Design review of an antibody Fv against a fibronectin type-III domain

The starting design is an antibody Fv modelled against a fibronectin type-III domain-containing protein from Verrucomicrobiota. No binding measurements enter this review; every structure and outcome is a prediction.

Target: MLDLSISGDQVYVNWGWQGYSAFLDQCELQVDRADSKGFVMLAIDTTPGYTDTQPFPSAPAKWTYQAIYRVADNRVGQWSNAVSIAVGV

Starting design: VH: QVHLVQSGSELKKPGASVKVSCKASGYTDDNYEIKWVRQAPGQGLEWMGWIDSFGGERAYAQGFTGRFVFSLDTSVDTAFLEISSLKTEDTGIYYCATHLRSSDSSSSRDLEIETVWGRGTLVTVSS VL: QSVLTQPPSASGTPGQSVNISCSGSSSNIGIMGVYWYQQLPGTAPKLLIYRNNKRSSGVPDRFSGSKSDTSASLAISGLRSEDEADYYCATYDLSLEIELFGGGTKLTVL

In silico complex, binder last:
């Protein structure tokens, strides 16, 4: 499950291991920035939490995030529900 | 150094309730998970489930979805296991455990894990 | 229910080697990392091996782990009397979404 917030001028993506931290290696984060590119790689993360440093657009937009766990550099299980947050200068 | 300090032994009668505590000390991470493991007398380890500090999510193994309740007080980093309507078959040692993760990179090869166990809390249910 | 299968007992003499097996399935050991715990009599479990073959800090190198297909093995070389303990394998089952422990192996050093 993803929990999004605005921290300063950036989106903070809060995530957790859901009780399985001993058995999972990484969390792959992806973002769709409403720029017609769909979901793209944001990070492969080994500790909870990630700050998306992409500057906010001048016009309002909705950024959508999703995540999947990885073991030995392979995706395992299913993608999280996608979660969105409004951004803009 | 992370330590899990569990509450002392409990002697109870059938039908009573018990609440076991598991205090984490020396912990610096914002997100942590506490697992509960039961060991009946002379038996092996039995996974009961987990609770985490991320939104207070929890899960219970099948067979532990009724009378067993996990809770977490993040203000004092203490997890609790409450067992209601105690039965004699609830007799056993109840362990809490957590996993500590560290890595220098995003690579799975650099991941290091430590498992910290509490000393266990003996719960005896006897008429 | 899916369980990890371990022999209930194992034995060896001081200085010899022993292997303790752990059998699982494609939904657990076949995909996920395997952990090995040592439980000395009257004590809490202690981590020996994580992620199939990595030793926890302070664990002597005479303890080693391996995995092949859907099975794992803990090898103990140079057996000592203090190695007499119960040994448990553990992993996660991706299909059932649960953590599994093996039934445990009681090691006797004769």
């Amino acid at each position: 499950m993803l929990d999004l917030s605005i921290s300063g001028d950036q989106v903070y993506v809060n995530w957790g291991w859901q009780g399985y931290s001993a058995f999972l290696d990484q969390c792959e984060l992806q973002v769709d920035r409403a720029d017609s590119k769909g979901f793209v790689m944001l990070a492969i993360d080994t500790t909870p939490g990630y700050t998306d440093t992409q500057p906010f657009p001048s016009a309002p937009a909705k950024w959508t995030y999703q995540a999947i766990y990885r073991v030995a550099d392979n995706r395992v299980g299913q993608w999280s529900n996608a979660v969105s947050i409004a951004v803009g200068v | 150094q992370v330590h899990l300090v569990q509450s002392g032994s409990e002697l109870k009668k059938p039908g009573a309730s018990v609440k076991v505590s598991c205090k984490a000390s020396g912990y610096t991470d914002d997100n942590y998970e506490i697992k509960w493991v039961r060991q009946a007398p002379g038996q092996g380890l039995e996974w009961m489930g987990w609770i985490d500090s991320f939104g207070g999510e929890r899960a219970y193994a099948q067979g532990f979805t009724g009378r067993f309740v996990f809770s977490l007080d993040t203000s004092v980093d203490t997890a609790f296991l409450e067992i209601s309507s105690l039965k004699t078959e609830d007799t056993g040692i109840y362990y809490c455990a957590t996993h500590l993760r560290s890595s220098d990179s995003s690579s799975s090869r650099d991941l290091e894990i430590e498992t910290v166990w509490g000393r266990g809390t003996l719960v005896t249910v006897s008429s | 229910q899916s369980v990890l299968t371990q022999p209930p007992s194992a034995s060896g003499t001081p200085g010899q080697s022993v292997n303790i097996s752990c059998s699982g399935s494609s939904s657990n050991i076949g995909i996920m990392g395997v952990y090995w715990y040592q439980q000395l009599p009257g004590t809490a479990p202690k981590l020996l091996i994580y992620r199939n073959n990595k030793r926890s800090s302070g664990v002597p190198d005479r303890f080693s782990g391996s995995k092949s297909d859907t099975s794992a093995s803990l090898a103990i070389s140079g057996l000592r009397s203090e190695d007499e303990a119960d040994y448990y394998c553990a992993t996660y089952d991706l299909s059932l979404e649960i953590e599994l422990f093996g039934g445990g192996t009681k090691l006797t050093v004769l």

Numbering is sequential along each chain. Binder residues carry VH or VL, and unprefixed residues are the target's. The Fv sits over the loop and short helix from W15 to L24. VH E33 hydrogen-bonds to G19 and S21, VH R101 bonds to the backbone of S21, L24 and D25, and VL R51 forms a salt bridge with D25. Several VL side chains surround F23. The baseline is the best design so far, initially this one.

Step 1. The swaps are VH N31F, F54L and G55M, with VL M32F. VH N31 packs on P48, VH F54 on N14 to G16, and VL M32 on F23 and V71; VH G55 has no stable contact. If tested, this set should come out ahead of the baseline, and it is carried forward. VH F31 reaches W17, VH L54 takes over P48, VH M55 covers N14 and W15, and VL F32 keeps the methionine's partners. Broader nonpolar coverage probably helps, though no swap is isolated.

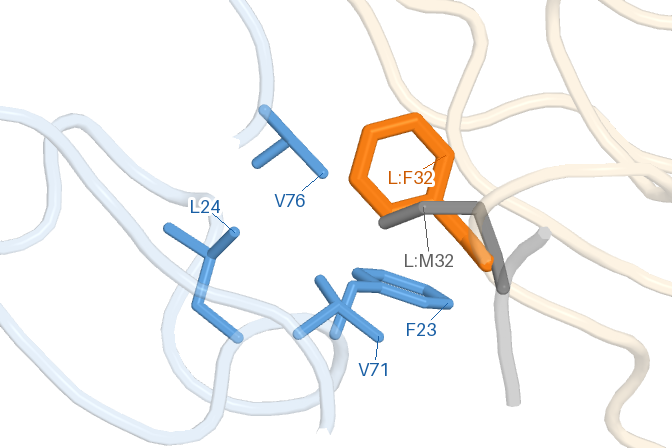
VL M32F near F23, L24, V71 and V76, with the old side chain gray, the new one orange and target residues blue. Only one of the repeated predictions is pictured each time, with dashes for its possible hydrogen bonds; the discussion ignores those that don't recur across predictions.

Step 2. VH E33N, R101M and I113F join VL F32L. VH E33 and R101 both bond to S21, VH I113 rests on A22, and VL F32 on F23 and V71. The model suggests much looser binding than the baseline's. No reliable pose emerges, plausibly because two charged hydrogen-bonding side chains go at once.

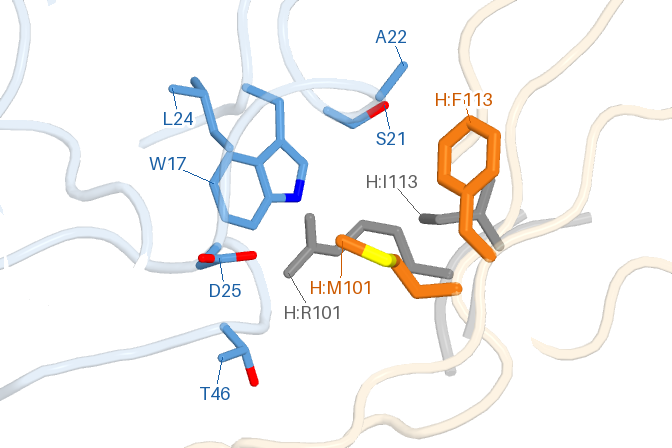
VH R101M and I113F near W17, S21, A22, L24 and D25.

Step 3. The swaps are VH M55E, E57I, S105L and I113W. VH M55 covers N14 and W15, VH E57 grazes M1 and Q18, VH S105 grazes T46, and VH I113 meets A22. The modelled variant is seemingly a far weaker binder. Its placement is uncertain, so contacts offer no explanation; crowding by tryptophan is one possibility.

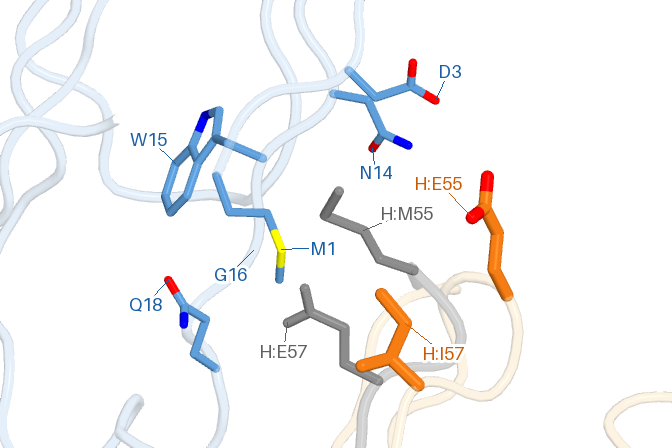
VH M55E and E57I, laid onto the baseline pose, near M1, N14, W15 and Q18.

Step 4. VH E57M and S105T come with VL Y92T. The two VH residues only brush the target, while VL Y92 bonds to Y20 and packs on Y20 and F23. If these swaps go ahead, the baseline is expected to be outperformed, so they are adopted. VH M57 and M55 pack on M1, VL L94 gains V76, and VH T105 still skims T46. VL T92 keeps only F23, a loss the added packing may outweigh.

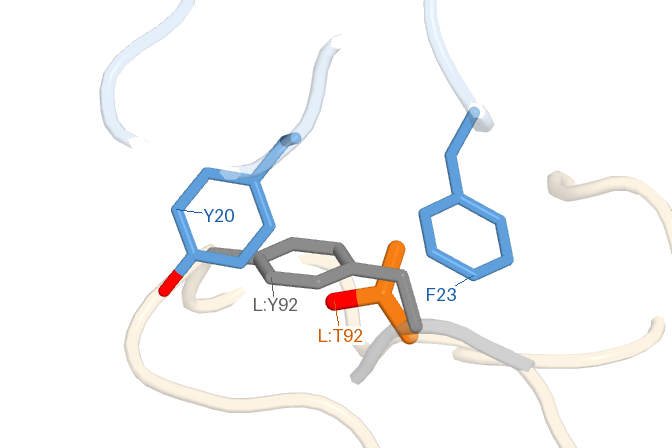
VL Y92T beside Y20 and F23.

Step 5. VH L54V, L111P and I113V accompany VL E97G. VH L54 packs on P48, VH L111 skims L24 and D25, VH I113 skims A22, and VL E97 bonds to Y20 through its own backbone. In a test, this set should fall behind the baseline. VL G97 keeps that bond, which needs no side chain. VH V54 only grazes N14, W15 and P48, so shorter reach may be the cost.

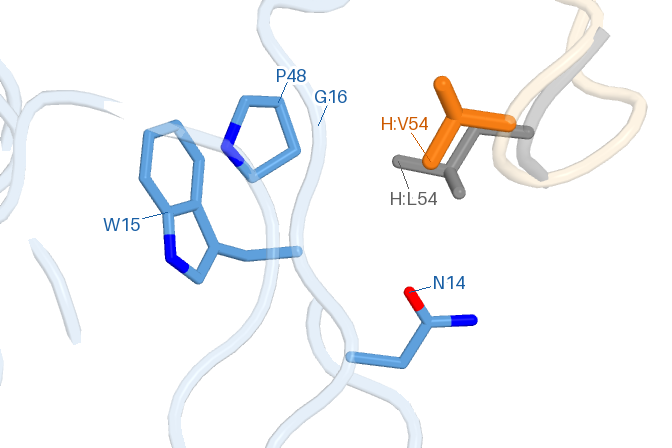
VH L54V near N14, W15, G16 and P48.

Step 6. The swaps are VH K35R and I113T, with VL G33Q. VH K35 bonds to the G19 backbone, VH I113 brushes A22, and VL G33 brushes F23. The modelled complex points to much looser binding. VH R35 keeps its bond and VL Q33 adds one to D25, but VH T113 leaves the target and VH E33 loses the S21 backbone. The larger side chains may disturb their neighbours' fit.

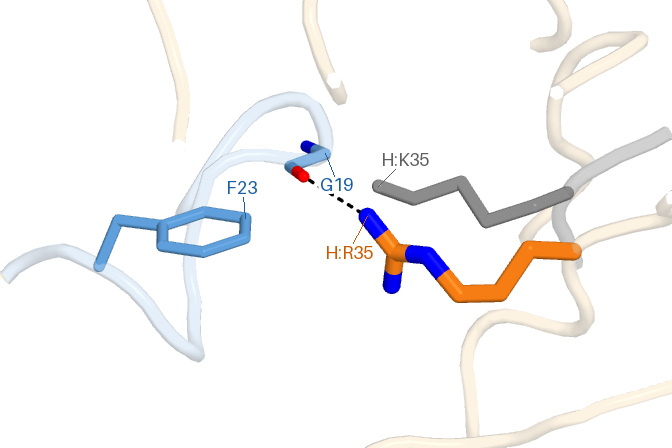
VH K35R near G19 and F23.

Step 7. VH F31I and W50H join VL F32W and T91W. VH F31 lies on W17 and P48, VH W50 on Q18 and G19, and VL F32 on V71 and V76; VL T91 grazes F23. This variant appears a far weaker binder in the model. VH H50 bonds to the Q18 backbone, but VH I31 and VL W91 find no stable partner, and VL W32 keeps only V76. VH E33 loses its bonds to the G19 and S21 backbone, suggesting a poorly seated loop.

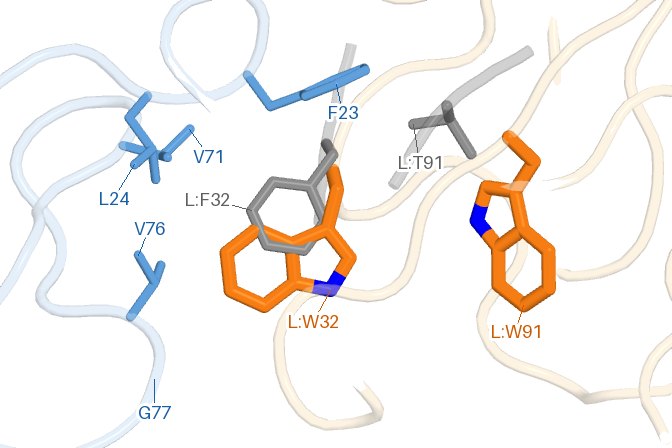
VL F32W and T91W near F23, V71 and V76.

Step 8. VH K35P and T105L come with VL F32L and E97A. VH K35 bonds to G19, VH T105 skims T46, VL F32 covers V71 and V76, and the VL E97 backbone bonds to Y20. With these swaps, the baseline is predicted to remain the better binder. The Y20 bond survives, but proline cannot bond to G19 and VL L32 merely brushes F23, L24 and V71. Either loss could contribute.

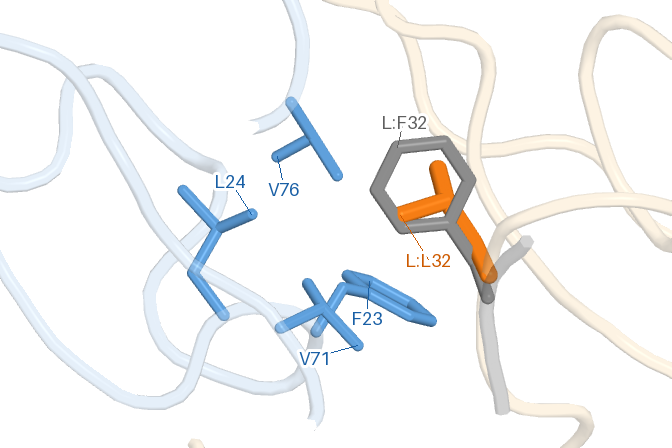
VL F32L near F23, L24, V71 and V76.

Step 9. The swaps are VH F31Y, M57E and H99D, with VL T92Y. VH F31 packs on W17 and P48, VH M57 on M1, VH H99 on A22, and VL T92 on F23. If tested, this set should beat the baseline, and it is carried forward. VH Y31 adds G16 packing and a bond to the W17 backbone, while the restored VL Y92 regains Y20. VH E57 and D99 keep their positions' partners, and VH K35 loses G19. The tyrosines plausibly drive the gain, but neither is tried alone.

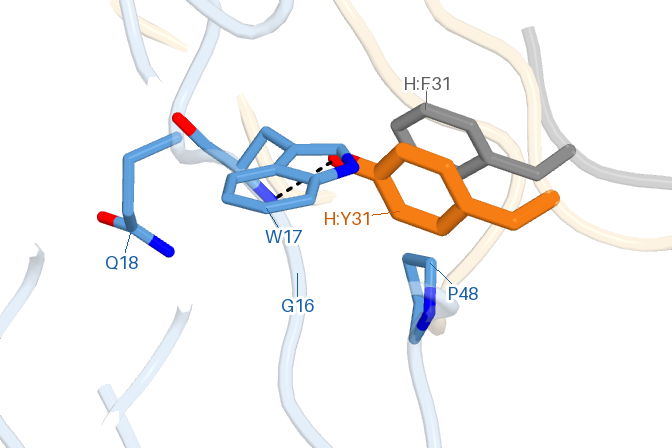
VH F31Y near G16, W17, Q18 and P48.

Step 10. The swaps are VH Y31N, E33D, M55Q and L111S. VH Y31 covers G16, W17 and P48, VH E33 bonds to Q18, G19 and S21, VH M55 lies on D3, and VH L111 skims L24 and D25. The model suggests sharply loosened binding. VH N31 bonds to N14 and W15 but leaves W17, while VH Q55 and S111 contribute little. VH D33 holds only G19, probably being too short to span the loop.

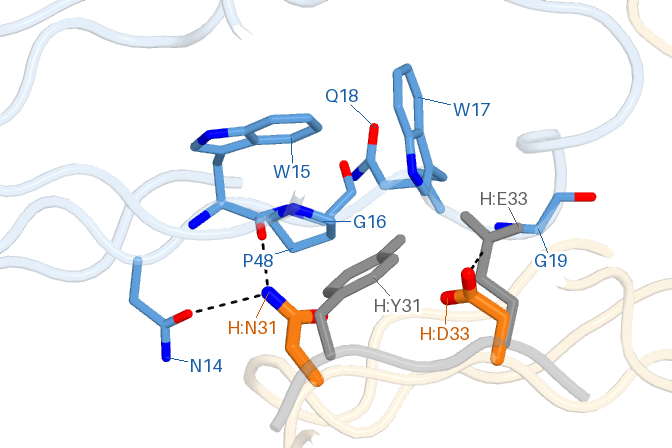
VH Y31N and E33D near N14 to G19 and P48, with the old binder laid onto the new pose.

Step 11. VH Y31N and R101K join VL F32L. VH Y31 and R101 both pack on W17, the arginine also bonds to S21, L24 and D25, and VL F32 covers F23 and V71. As modelled, the variant seems a much weaker binder. VH N31 keeps only P48, VH K101 loses W17 and D25, and VL L32 makes glancing contact. Lysine preserves the charge but apparently cannot replace arginine's broad, flat hydrogen-bonding group.

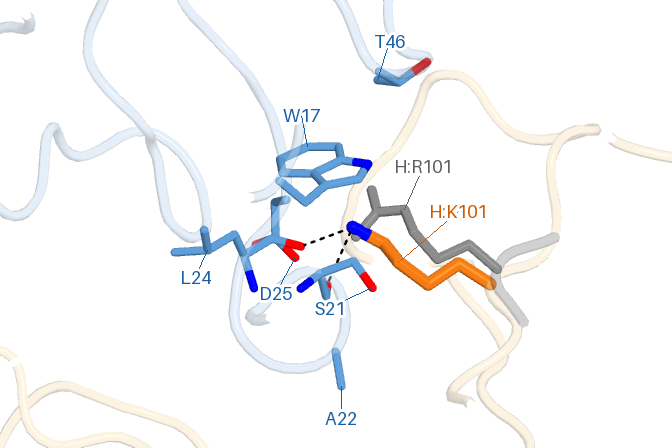
VH R101K near W17, S21, L24 and D25.

Step 12. VH R109L accompanies VL Y35L, R51L and T91R. VH R109 grazes D73 and VL T91 grazes F23. VL Y35 and R51 bond to the A22 backbone, and VL R51 also holds L24 and D25. If these go ahead, the baseline is expected to stay far superior. The pose shifts, and among the new residues only VL L35 holds a contact, with F23. Leucine side chains cannot supply the lost hydrogen bonds or salt bridge, a likely cause.

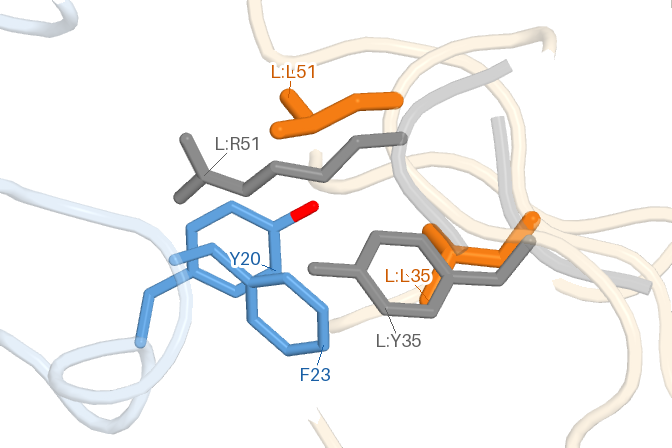
VL R51L and Y35L near Y20 and F23, with the old binder laid onto the new pose.

Step 13. The swaps are VH Y31I, E57R and I113V, at positions that pack on G16, W17 and P48, on M1, and on A22, respectively. This set should trail the baseline if tested. VH R57 keeps M1 and VH V113 only skims A22. As in step 7, VH I31 disengages and VH Y32 takes up W17 and P48. VH E33 also loses backbone bonds, so the neighbouring ring seems an incomplete substitute.

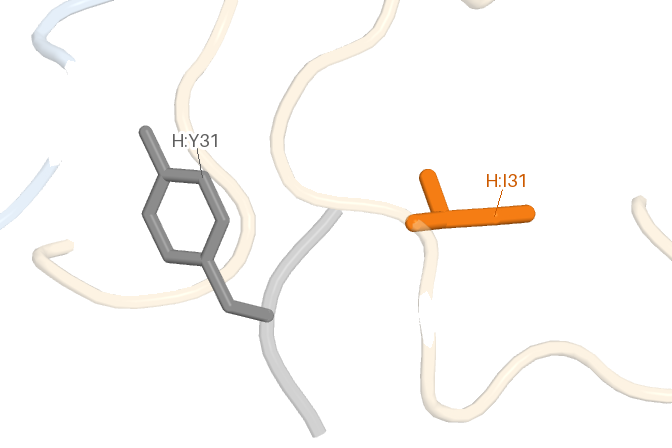
VH Y31I, with the old binder laid onto the new pose and no target residue close enough to draw.

Step 14. The swaps are VL I31L, R51Y, T91L and Y92S. VL I31 brushes V71 and V76, VL R51 holds A22, L24 and D25, VL T91 brushes F23, and VL Y92 covers Y20 and F23. The modelled complex indicates far looser binding. VL L31 reaches V76 and G77, VL Y51 bonds to the F23 backbone, VL S92 bonds to Y20, and VL L91 disengages. The pose shifts again, suggesting that these new contacts cannot replace the D25 salt bridge.

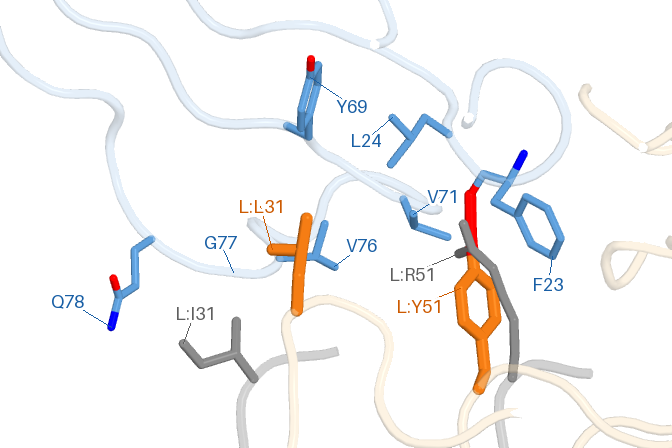
VL R51Y and I31L near F23, L24, V71, V76 and G77, with the old binder laid onto the new pose.

Step 15. VH Y31N and R101K and VL F32L recur, with VL G33A added. The first two positions share W17, while VL F32 packs on F23 and V71 and VL G33 grazes F23. The predicted complex marks this as a much weaker binder than the baseline. VH N31 and K101 lose the same contacts as in step 11, and VL L32 keeps only V71. VL A33 still just grazes F23, evidently too little to compensate.

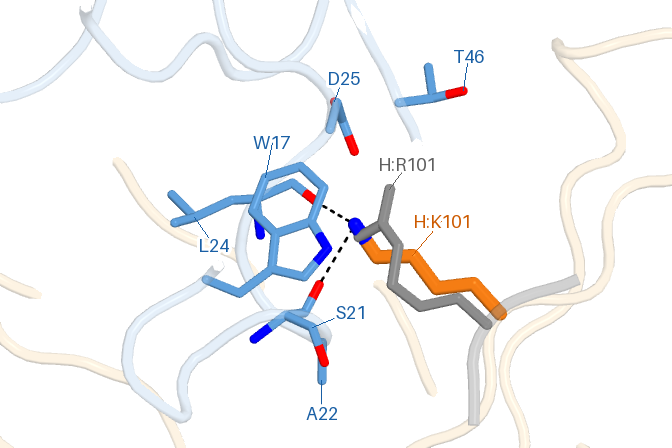
VH R101K beside W17, S21, A22, L24 and D25.

Step 16. The swaps are VH W50F, R101E, S108M and I113L. VH W50 bonds to the Q18 backbone and covers Q18 and G19, VH R101 bonds to S21, L24 and D25, VH S108 meets D25, and VH I113 meets A22. With these swaps, the baseline is predicted to bind far better. VH F50 and L113 keep their packing, but the Q18 bond goes and VH M108 disengages. VH E101 only brushes S21 and L24; backbone carbonyls and acidic D25 likely disfavor a carboxylate.

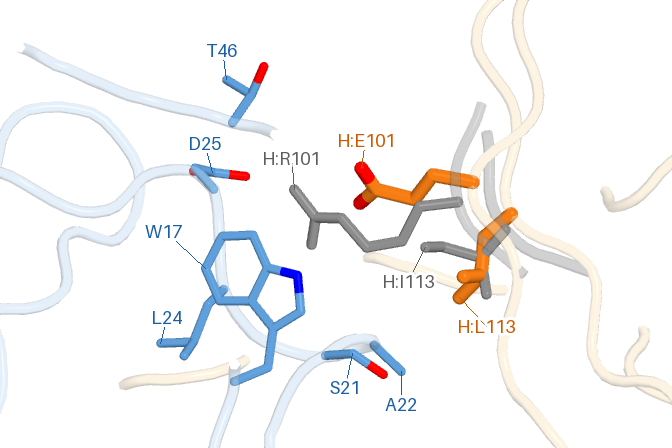
VH R101E and I113L near S21, A22, L24 and D25.

Step 17. VH E33A, L54F and R101K join VL Y92H. VH E33 and R101 bond along Q18 to D25, VH L54 covers N14 and W15, and VL Y92 covers Y20 and F23. If tested, this set should land far behind the baseline. No dependable pose is found, as in step 2, where VH E33 and R101 also change together; they may jointly anchor the Fv.

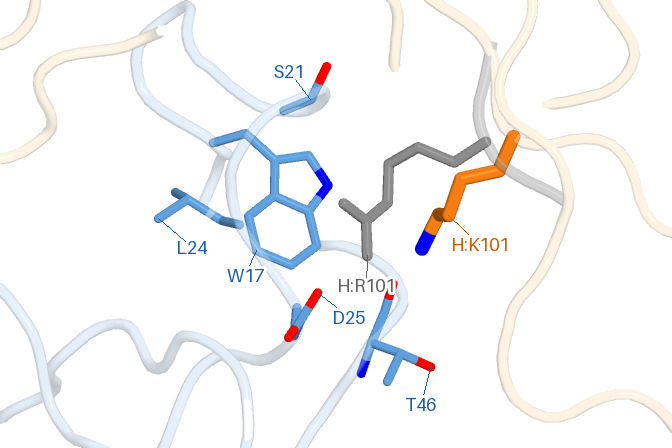
VH R101K, laid onto the baseline pose, near W17, S21, L24 and D25.

The best design overall comes from step 9 and is predicted to bind far better than the start, with a confidently modelled interface. It carries VH N31Y, F54L, G55M, H99D and S105T, and VL M32F.

Final design: VH: QVHLVQSGSELKKPGASVKVSCKASGYTDDYYEIKWVRQAPGQGLEWMGWIDSLMGERAYAQGFTGRFVFSLDTSVDTAFLEISSLKTEDTGIYYCATDLRSSDTSSSRDLEIETVWGRGTLVTVSS VL: QSVLTQPPSASGTPGQSVNISCSGSSSNIGIFGVYWYQQLPGTAPKLLIYRNNKRSSGVPDRFSGSKSDTSASLAISGLRSEDEADYYCATYDLSLEIELFGGGTKLTVL

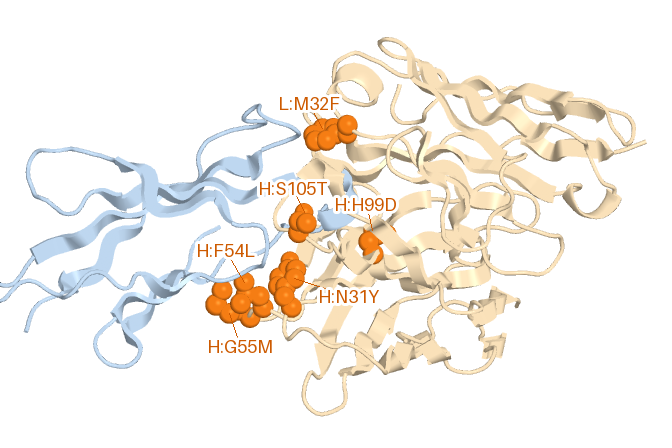
The whole final complex, with the target pale blue, the binder pale orange and side chains that differ from the start as orange spheres.

The predictions favor long, charged side chains along the target's exposed backbone from Q18 to D25: glutamate at VH 33, and arginine at VH 101 and VL 51, the last pairing with D25. Around these they favor rings: tyrosine at VH 31 for W17 and P48, tryptophan at VH 50 for Q18 and G19, and VL F32, Y35 and Y92 around F23. Medium nonpolar side chains suit VH 54, 55 and 113, while VH 57 and VL 92 accept more than one kind.

They disfavor shortening, neutralizing or reversing the charged anchors, even with aspartate for glutamate or lysine for arginine. Sets containing isoleucine at VH 31, leucine at VL 32, larger residues at VL 91 or replacements for VH I113 also fare poorly. Every step combines several swaps, so these preferences are inferred from recurring patterns.